User: An isoleucine near the end of a helix stands out at this site on the DUF7669 domain-containing protein from Methanoculleus. How does this nanobody meet it?

Target: MVMVTHREILHAARLLVEITGNNEFTPEEIIVVLKCAGSSHPETDIRTEMRRCSVDSPKHHYTTYDYFEDIGRGRYRLIEKGL

Starting nanobody: QVQLVESGGGLVQAGGSLRLACIASGRTFSDYVMAWFRQAPGKEREFVAAISRSGSYAYYGESVKGRFTISRDNAKNTVYLQMNRLKPEDTAVYFCAALNKGGPAGNLIEFVPFWGQGTQVTVSS

Predicted structure:
């Protein structure tokens, strides 16, 4: 099983923002998009990778990609490199 | 109101290609993310591909990545699905969809405010 990638998550987030017209989303919404596209990745792996891509998360890793900002209450938005 | 009319379906041998088109009438086509879904007999409707309002970004279901290409021409109010290397499992009714902002979480299909009537694609072995 291939680990969920930062690109898969980024692409799902971009689609979701395009659909909703709102640059704000939850991990649950990302999981829905990935599952609809046929992903078999565990939900926990998806949530972990989202945190690794968030600049202000304790899980953020400086060698990863800075796509998201955690805006509170379980919500995220795309920033600079994710736009 | 947006009306969507699909075309380009038909019978094709495995390994072949088809190009679907979907023409939109009514409200401004460029305000919508456009998508293709498909439904095989006895199965739930499956996401195939989506394209951003400008056409600059596309997203694909895992089963069609690398074989299908979605594109749009906003001047003609048309979205396309180029289907290459077709397989029998691609047999389905293909639906064009216009995705509006604001929808319930839970399922990508629940974001679709407007559906076409569908066009049948049959891939023979």

Model: That is target I19, contacted by binder V33, L99 and F111. The binder's CDR2 loop lies along the same helix, while its CDR3 loop reaches target C36 on another. Numbering is sequential along each chain, with no antibody scheme. All structures and binding effects here come from computer modelling, not measurement.

User: Each step swaps binder residues in the baseline, the best design so far. What does F111Y do?

Model: It scores above the start and becomes the baseline. Either ring at this CDR3 position rests against target I19, and binder R53 gains a hydrogen bond from its backbone to target E18. The added hydroxyl may suit a partly exposed spot, though it has no clear bonding partner.

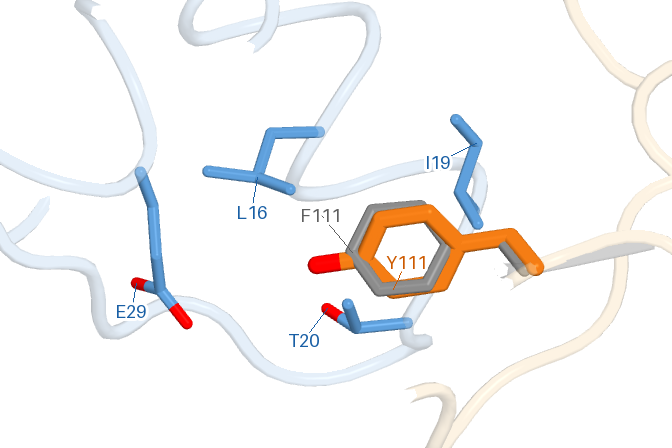
F111Y beside target L16, I19, T20 and E29, with the old side chain gray, the new one orange and target residues blue. The close-ups each come from a single predicted structure, whose polar contacts are dashed; the text counts only contacts that most of the models share.

User: And Y57E with G106W?

Model: Predicted affinity decreases sharply, and no reliable binding pose emerges. In CDR2, Y57 lay against target R14; in CDR3, G106 grazed target V32. Losing the ring or crowding in a tryptophan could each be responsible.

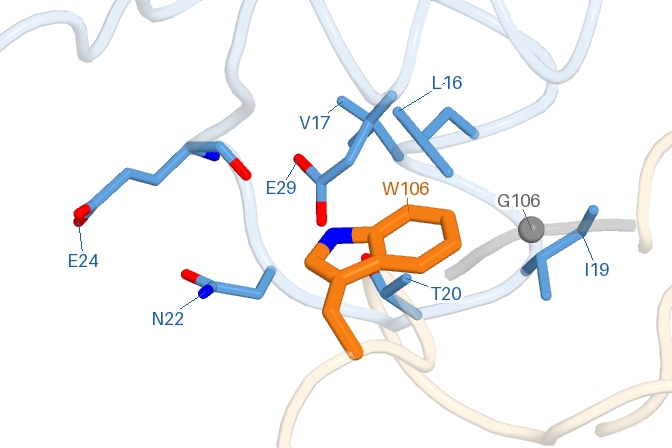
G106W overlaid on the earlier pose, near target L16, I19, T20 and E29.

User: What about G106S?

Model: This is expected to enhance affinity, and it is carried forward. Serine still only brushes target V32, but binder Y57 now touches target H11 and hydrogen-bonds to its backbone. Replacing flexible glycine may steady the loop.

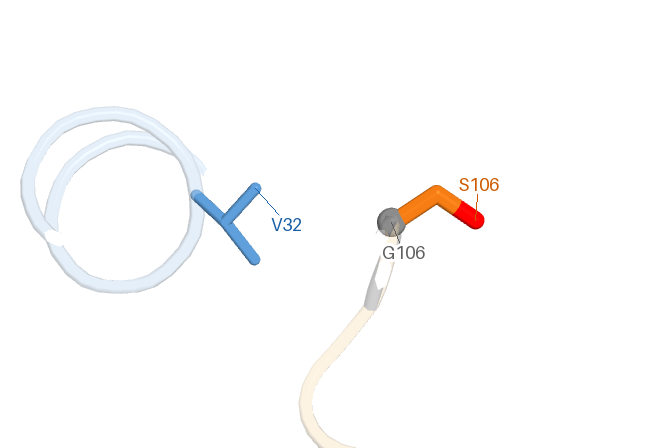
G106S with target V32.

User: N107S and L108N together?

Model: The pair scores far below the baseline, with no dependable pose. Both original CDR3 residues pressed against target C36. Polar asparagine is plausibly a poor substitute for leucine on that nonpolar surface, but this step cannot separate the swaps.

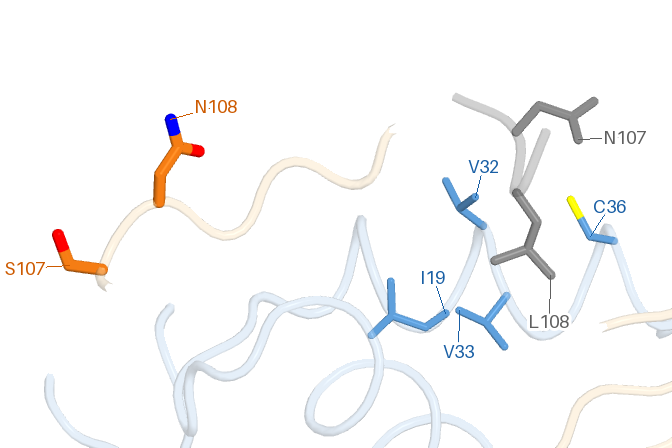
L108N and N107S overlaid on the earlier pose, near target I19, V32, V33 and C36.

User: How does Y59N fare?

Model: Predicted affinity decreases. This CDR2 tyrosine bridges two helices, touching target H11, A12, L15, V33 and A37. Asparagine reaches only H11 and L15, and binder Y57 loses its hold on H11. A new hydrogen bond to the H11 backbone and a contact between binder F47 and target C36 apparently cannot replace the ring's coverage.

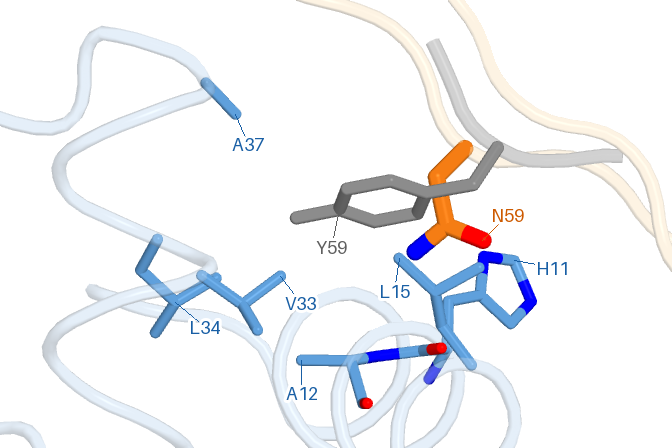
Y59N among target H11, A12, L15, V33 and A37.

User: And R53E with Y59W?

Model: They score far below the baseline, and the model cannot place the binder confidently. R53, in CDR2, formed a salt bridge with target E18, which glutamate would repel. Tryptophan may also fit poorly between the helices, so the cause is unresolved.

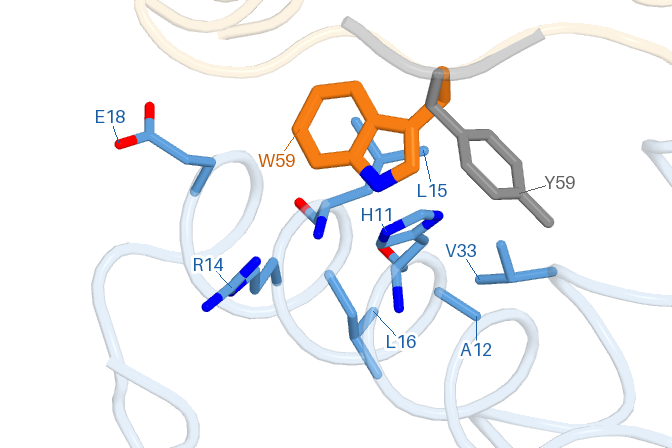
Y59W overlaid on the earlier pose, near target H11, A12, L15 and V33.

User: What happens with K101G and N107S?

Model: Predicted affinity increases, and both swaps join the baseline. In CDR3, K101 only skimmed target I19 and T20, whereas G101 makes a backbone-to-backbone hydrogen bond with I19, perhaps because glycine lets the loop bend closer. S107 eases off target C36, lightly touching it and V32. Neither swap earns sole credit, but serine's acceptance here points to L108N as the earlier problem.

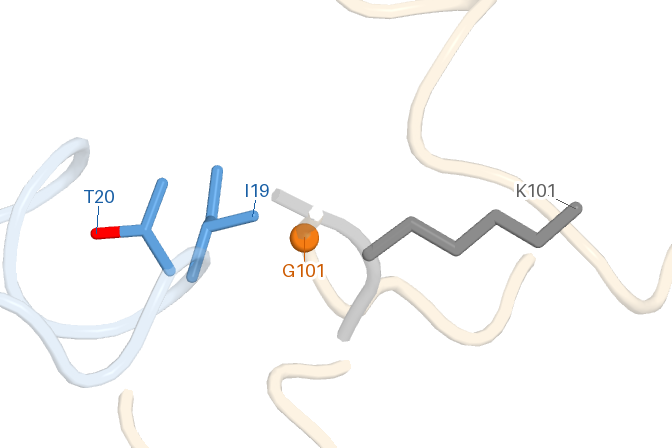
K101G beside target I19 and T20.

User: S56D?

Model: It scores level with the baseline and is not kept. Neither residue at this CDR2 position makes lasting contact with the target, so the added charge probably faces solvent.

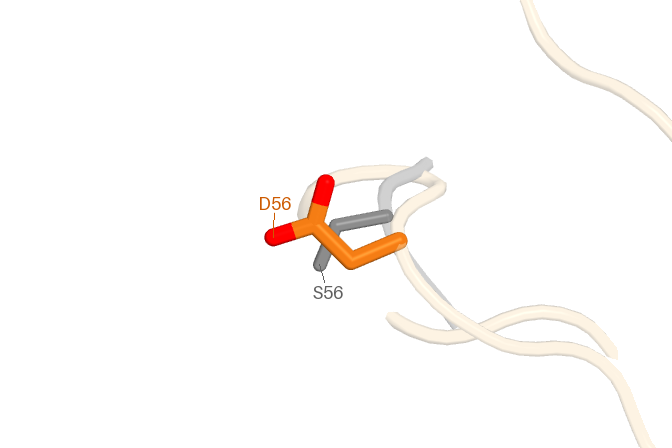
S56D, with no target residue near enough to draw.

User: What does Y111F do in this baseline?

Model: It is expected to reduce affinity greatly. Y111 by now lies against target L16, I19 and T20, and phenylalanine keeps only the first two. The hydroxyl seems to extend the ring's reach to the polar threonine.

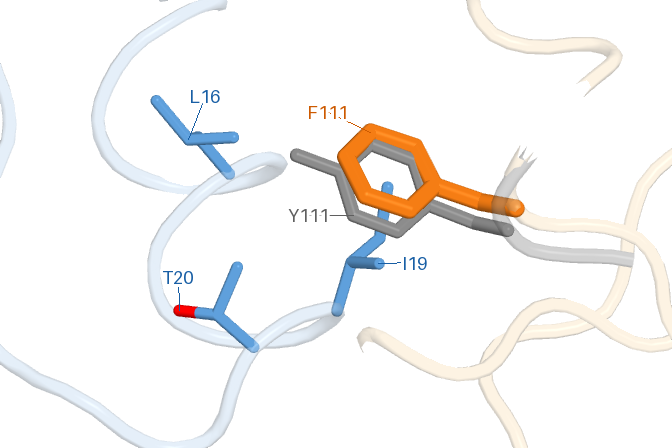
Y111F with target L16, I19 and T20.

User: And A50N?

Model: Predicted affinity falls steeply, leaving no trustworthy pose. This CDR2 alanine sits against target L15, where a larger, polar side chain probably lacks both room and hydrogen-bond partners.

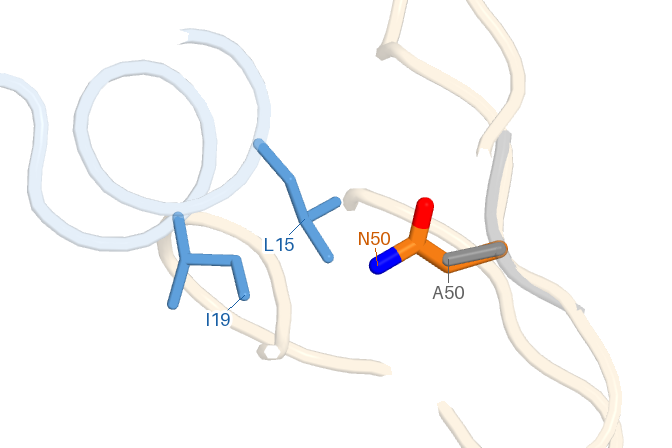
A50N overlaid on the earlier pose, near target L15 and I19.

User: How about Y111L?

Model: It scores far below the baseline. Leucine retains target I19 but loses L16 and T20, and binder R53 loses its backbone hydrogen bond to target E18. Hydrophobicity alone appears insufficient without tyrosine's reach.

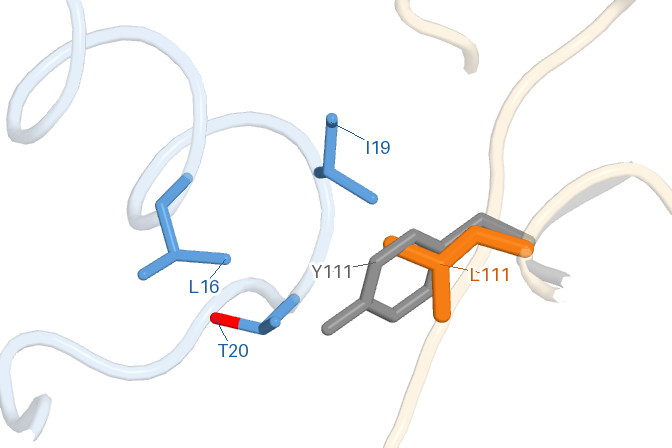
Y111L with target L16, I19 and T20.

User: N100H?

Model: Predicted affinity is essentially unchanged, and the baseline stands. Both side chains merely graze target I19, suggesting that this CDR3 position is peripheral.

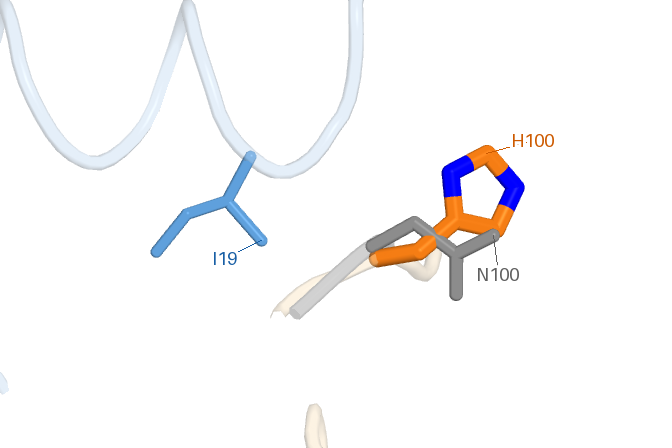
N100H beside target I19.

User: What about L108F with Y111H?

Model: Together they are expected to reduce affinity substantially. F108 adds target L15, I19 and V33 to leucine's contact with C36, but H111 holds only I19, and binder Y59 loses target A12. Removing Y111 could account for the drop, although the bulkier F108 may also disturb the fit.

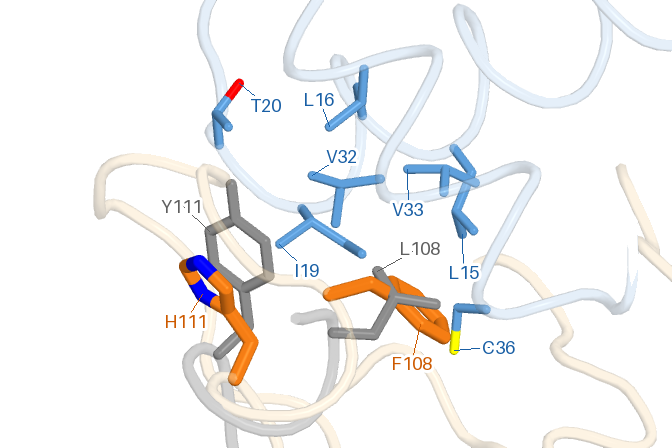
L108F and Y111H among target L15, L16, I19, T20, V33 and C36.

User: And R53L with S106Y?

Model: This variant scores far below the baseline. L53 touches target E18 and keeps the hydrogen bond from its own backbone, but arginine's salt bridge and side-chain hydrogen bond disappear, as does binder S52's contact with E18. Y106 adds bulk while still only brushing target V32. Either swap could be costly.

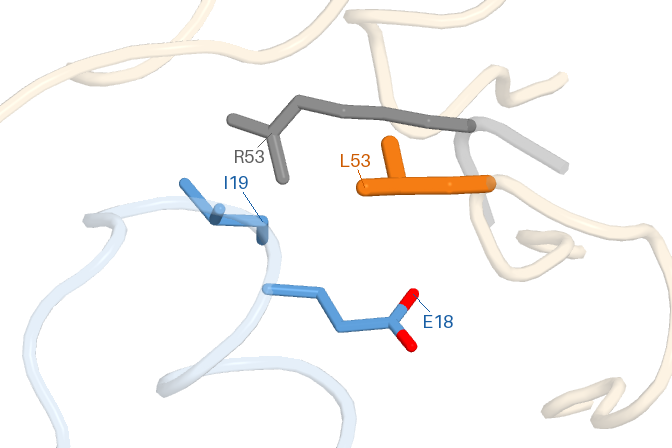
R53L with target E18 and I19.

User: What does L108I change?

Model: Predicted affinity decreases markedly. Isoleucine keeps target C36 and adds I19, so the contacts do not explain the loss. Branching nearer the backbone may alter the loop's shape.

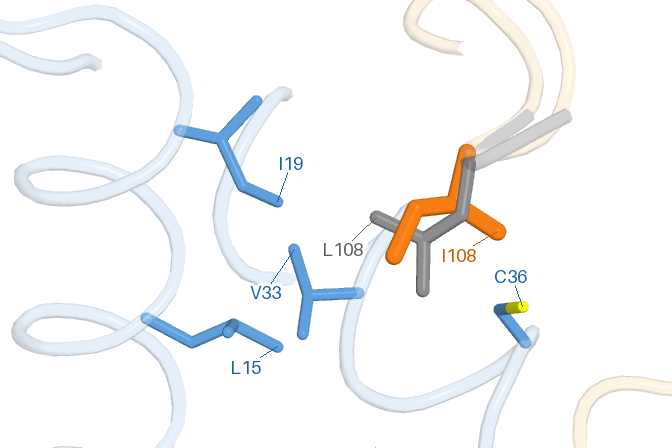
L108I among target L15, I19, V33 and C36.

User: S106M?

Model: It scores far below the baseline. Methionine skims target V32 as serine did, and binder F47 gains target C36, so no lost contact accounts for this. With the tryptophan and tyrosine variants, it suggests that large side chains fit poorly here.

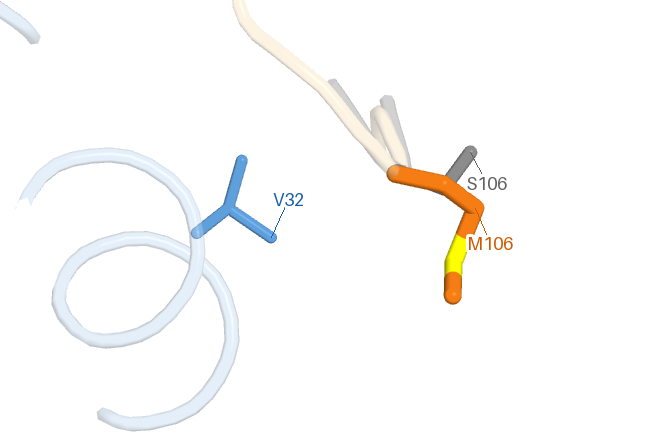
S106M with target V32.

User: How do A58P and P113N fare?

Model: They are expected to enhance affinity, and both are carried forward. Neither 58 in CDR2 nor 113 in CDR3 touches the target consistently, before or after. An indirect effect on loop shape is possible, from either swap or both.

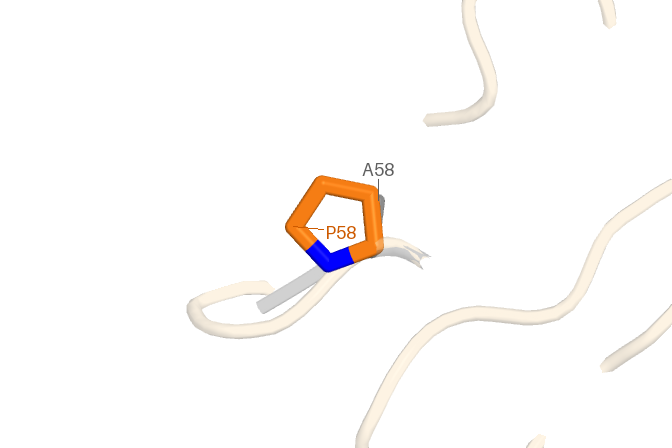
A58P, with no target residue near enough to draw.

User: N100Y with A105M?

Model: The pair scores about even with the baseline and is left out. Position 100 still skims target I19, and 105 skims target V32. Both CDR3 positions seem to accept bulk without making use of it.

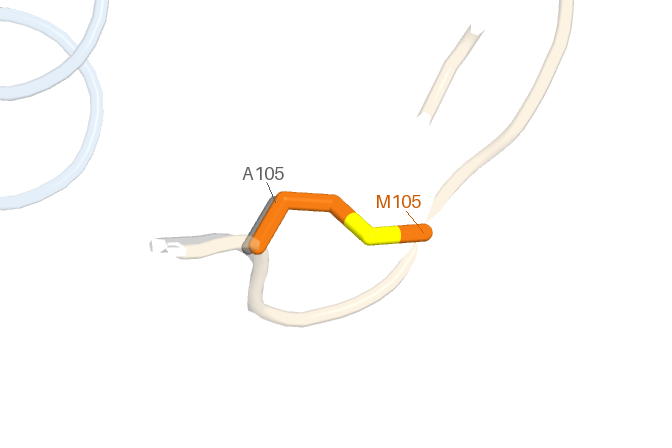
A105M, with no target residue near enough to draw.

User: And Y57F with S106D?

Model: Predicted affinity holds steady, so the baseline stays. F57 adds target H11 and L15 to tyrosine's contact with R14, while D106 grazes target V32. Unless the effects cancel, 57 can do without its hydroxyl and 106 accepts another short polar residue.

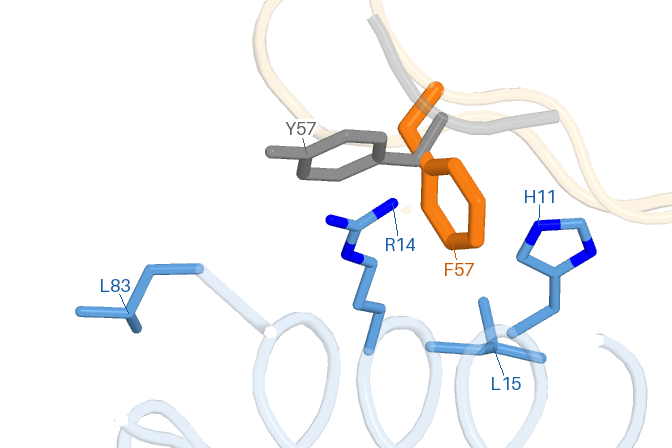
Y57F among target H11, R14, L15 and L83.

User: Which design comes out best, and what does this target want?

Model: The best carries A58P, K101G, G106S, N107S, F111Y and P113N. It scores far above the start, with a confidently modelled interface.

Best design: QVQLVESGGGLVQAGGSLRLACIASGRTFSDYVMAWFRQAPGKEREFVAAISRSGSYPYYGESVKGRFTISRDNAKNTVYLQMNRLKPEDTAVYFCAALNGGGPASSLIEYVNFWGQGTQVTVSS

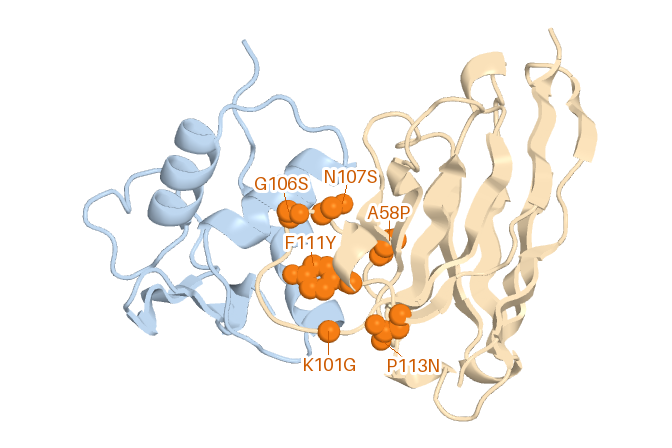
The final complex, with the target pale blue, the binder pale orange and side chains that differ from the start as orange spheres.

The predictions favor close-fitting coverage of the nonpolar surface around target L15, I19 and C36. That means binder Y111 across target L16, I19 and T20, binder Y59 spanning the helices, a small A50 against target L15, and L108 on target C36.

They also favor a short polar residue at binder 106 and, less certainly because they changed only in pairs, glycine at 101 bonding to the target I19 backbone, an aromatic ring at 57 against target R14, and arginine at 53. In the best design, R53 holds target E18 through a backbone hydrogen bond, without the earlier salt bridge.

The swaps to avoid are those that shorten either key tyrosine, put polar groups at binder 50 or 108, reshape L108, or add bulk at 106. Binder 56, 100 and 105 appear tolerant, and extra contacts alone do not guarantee higher predicted affinity.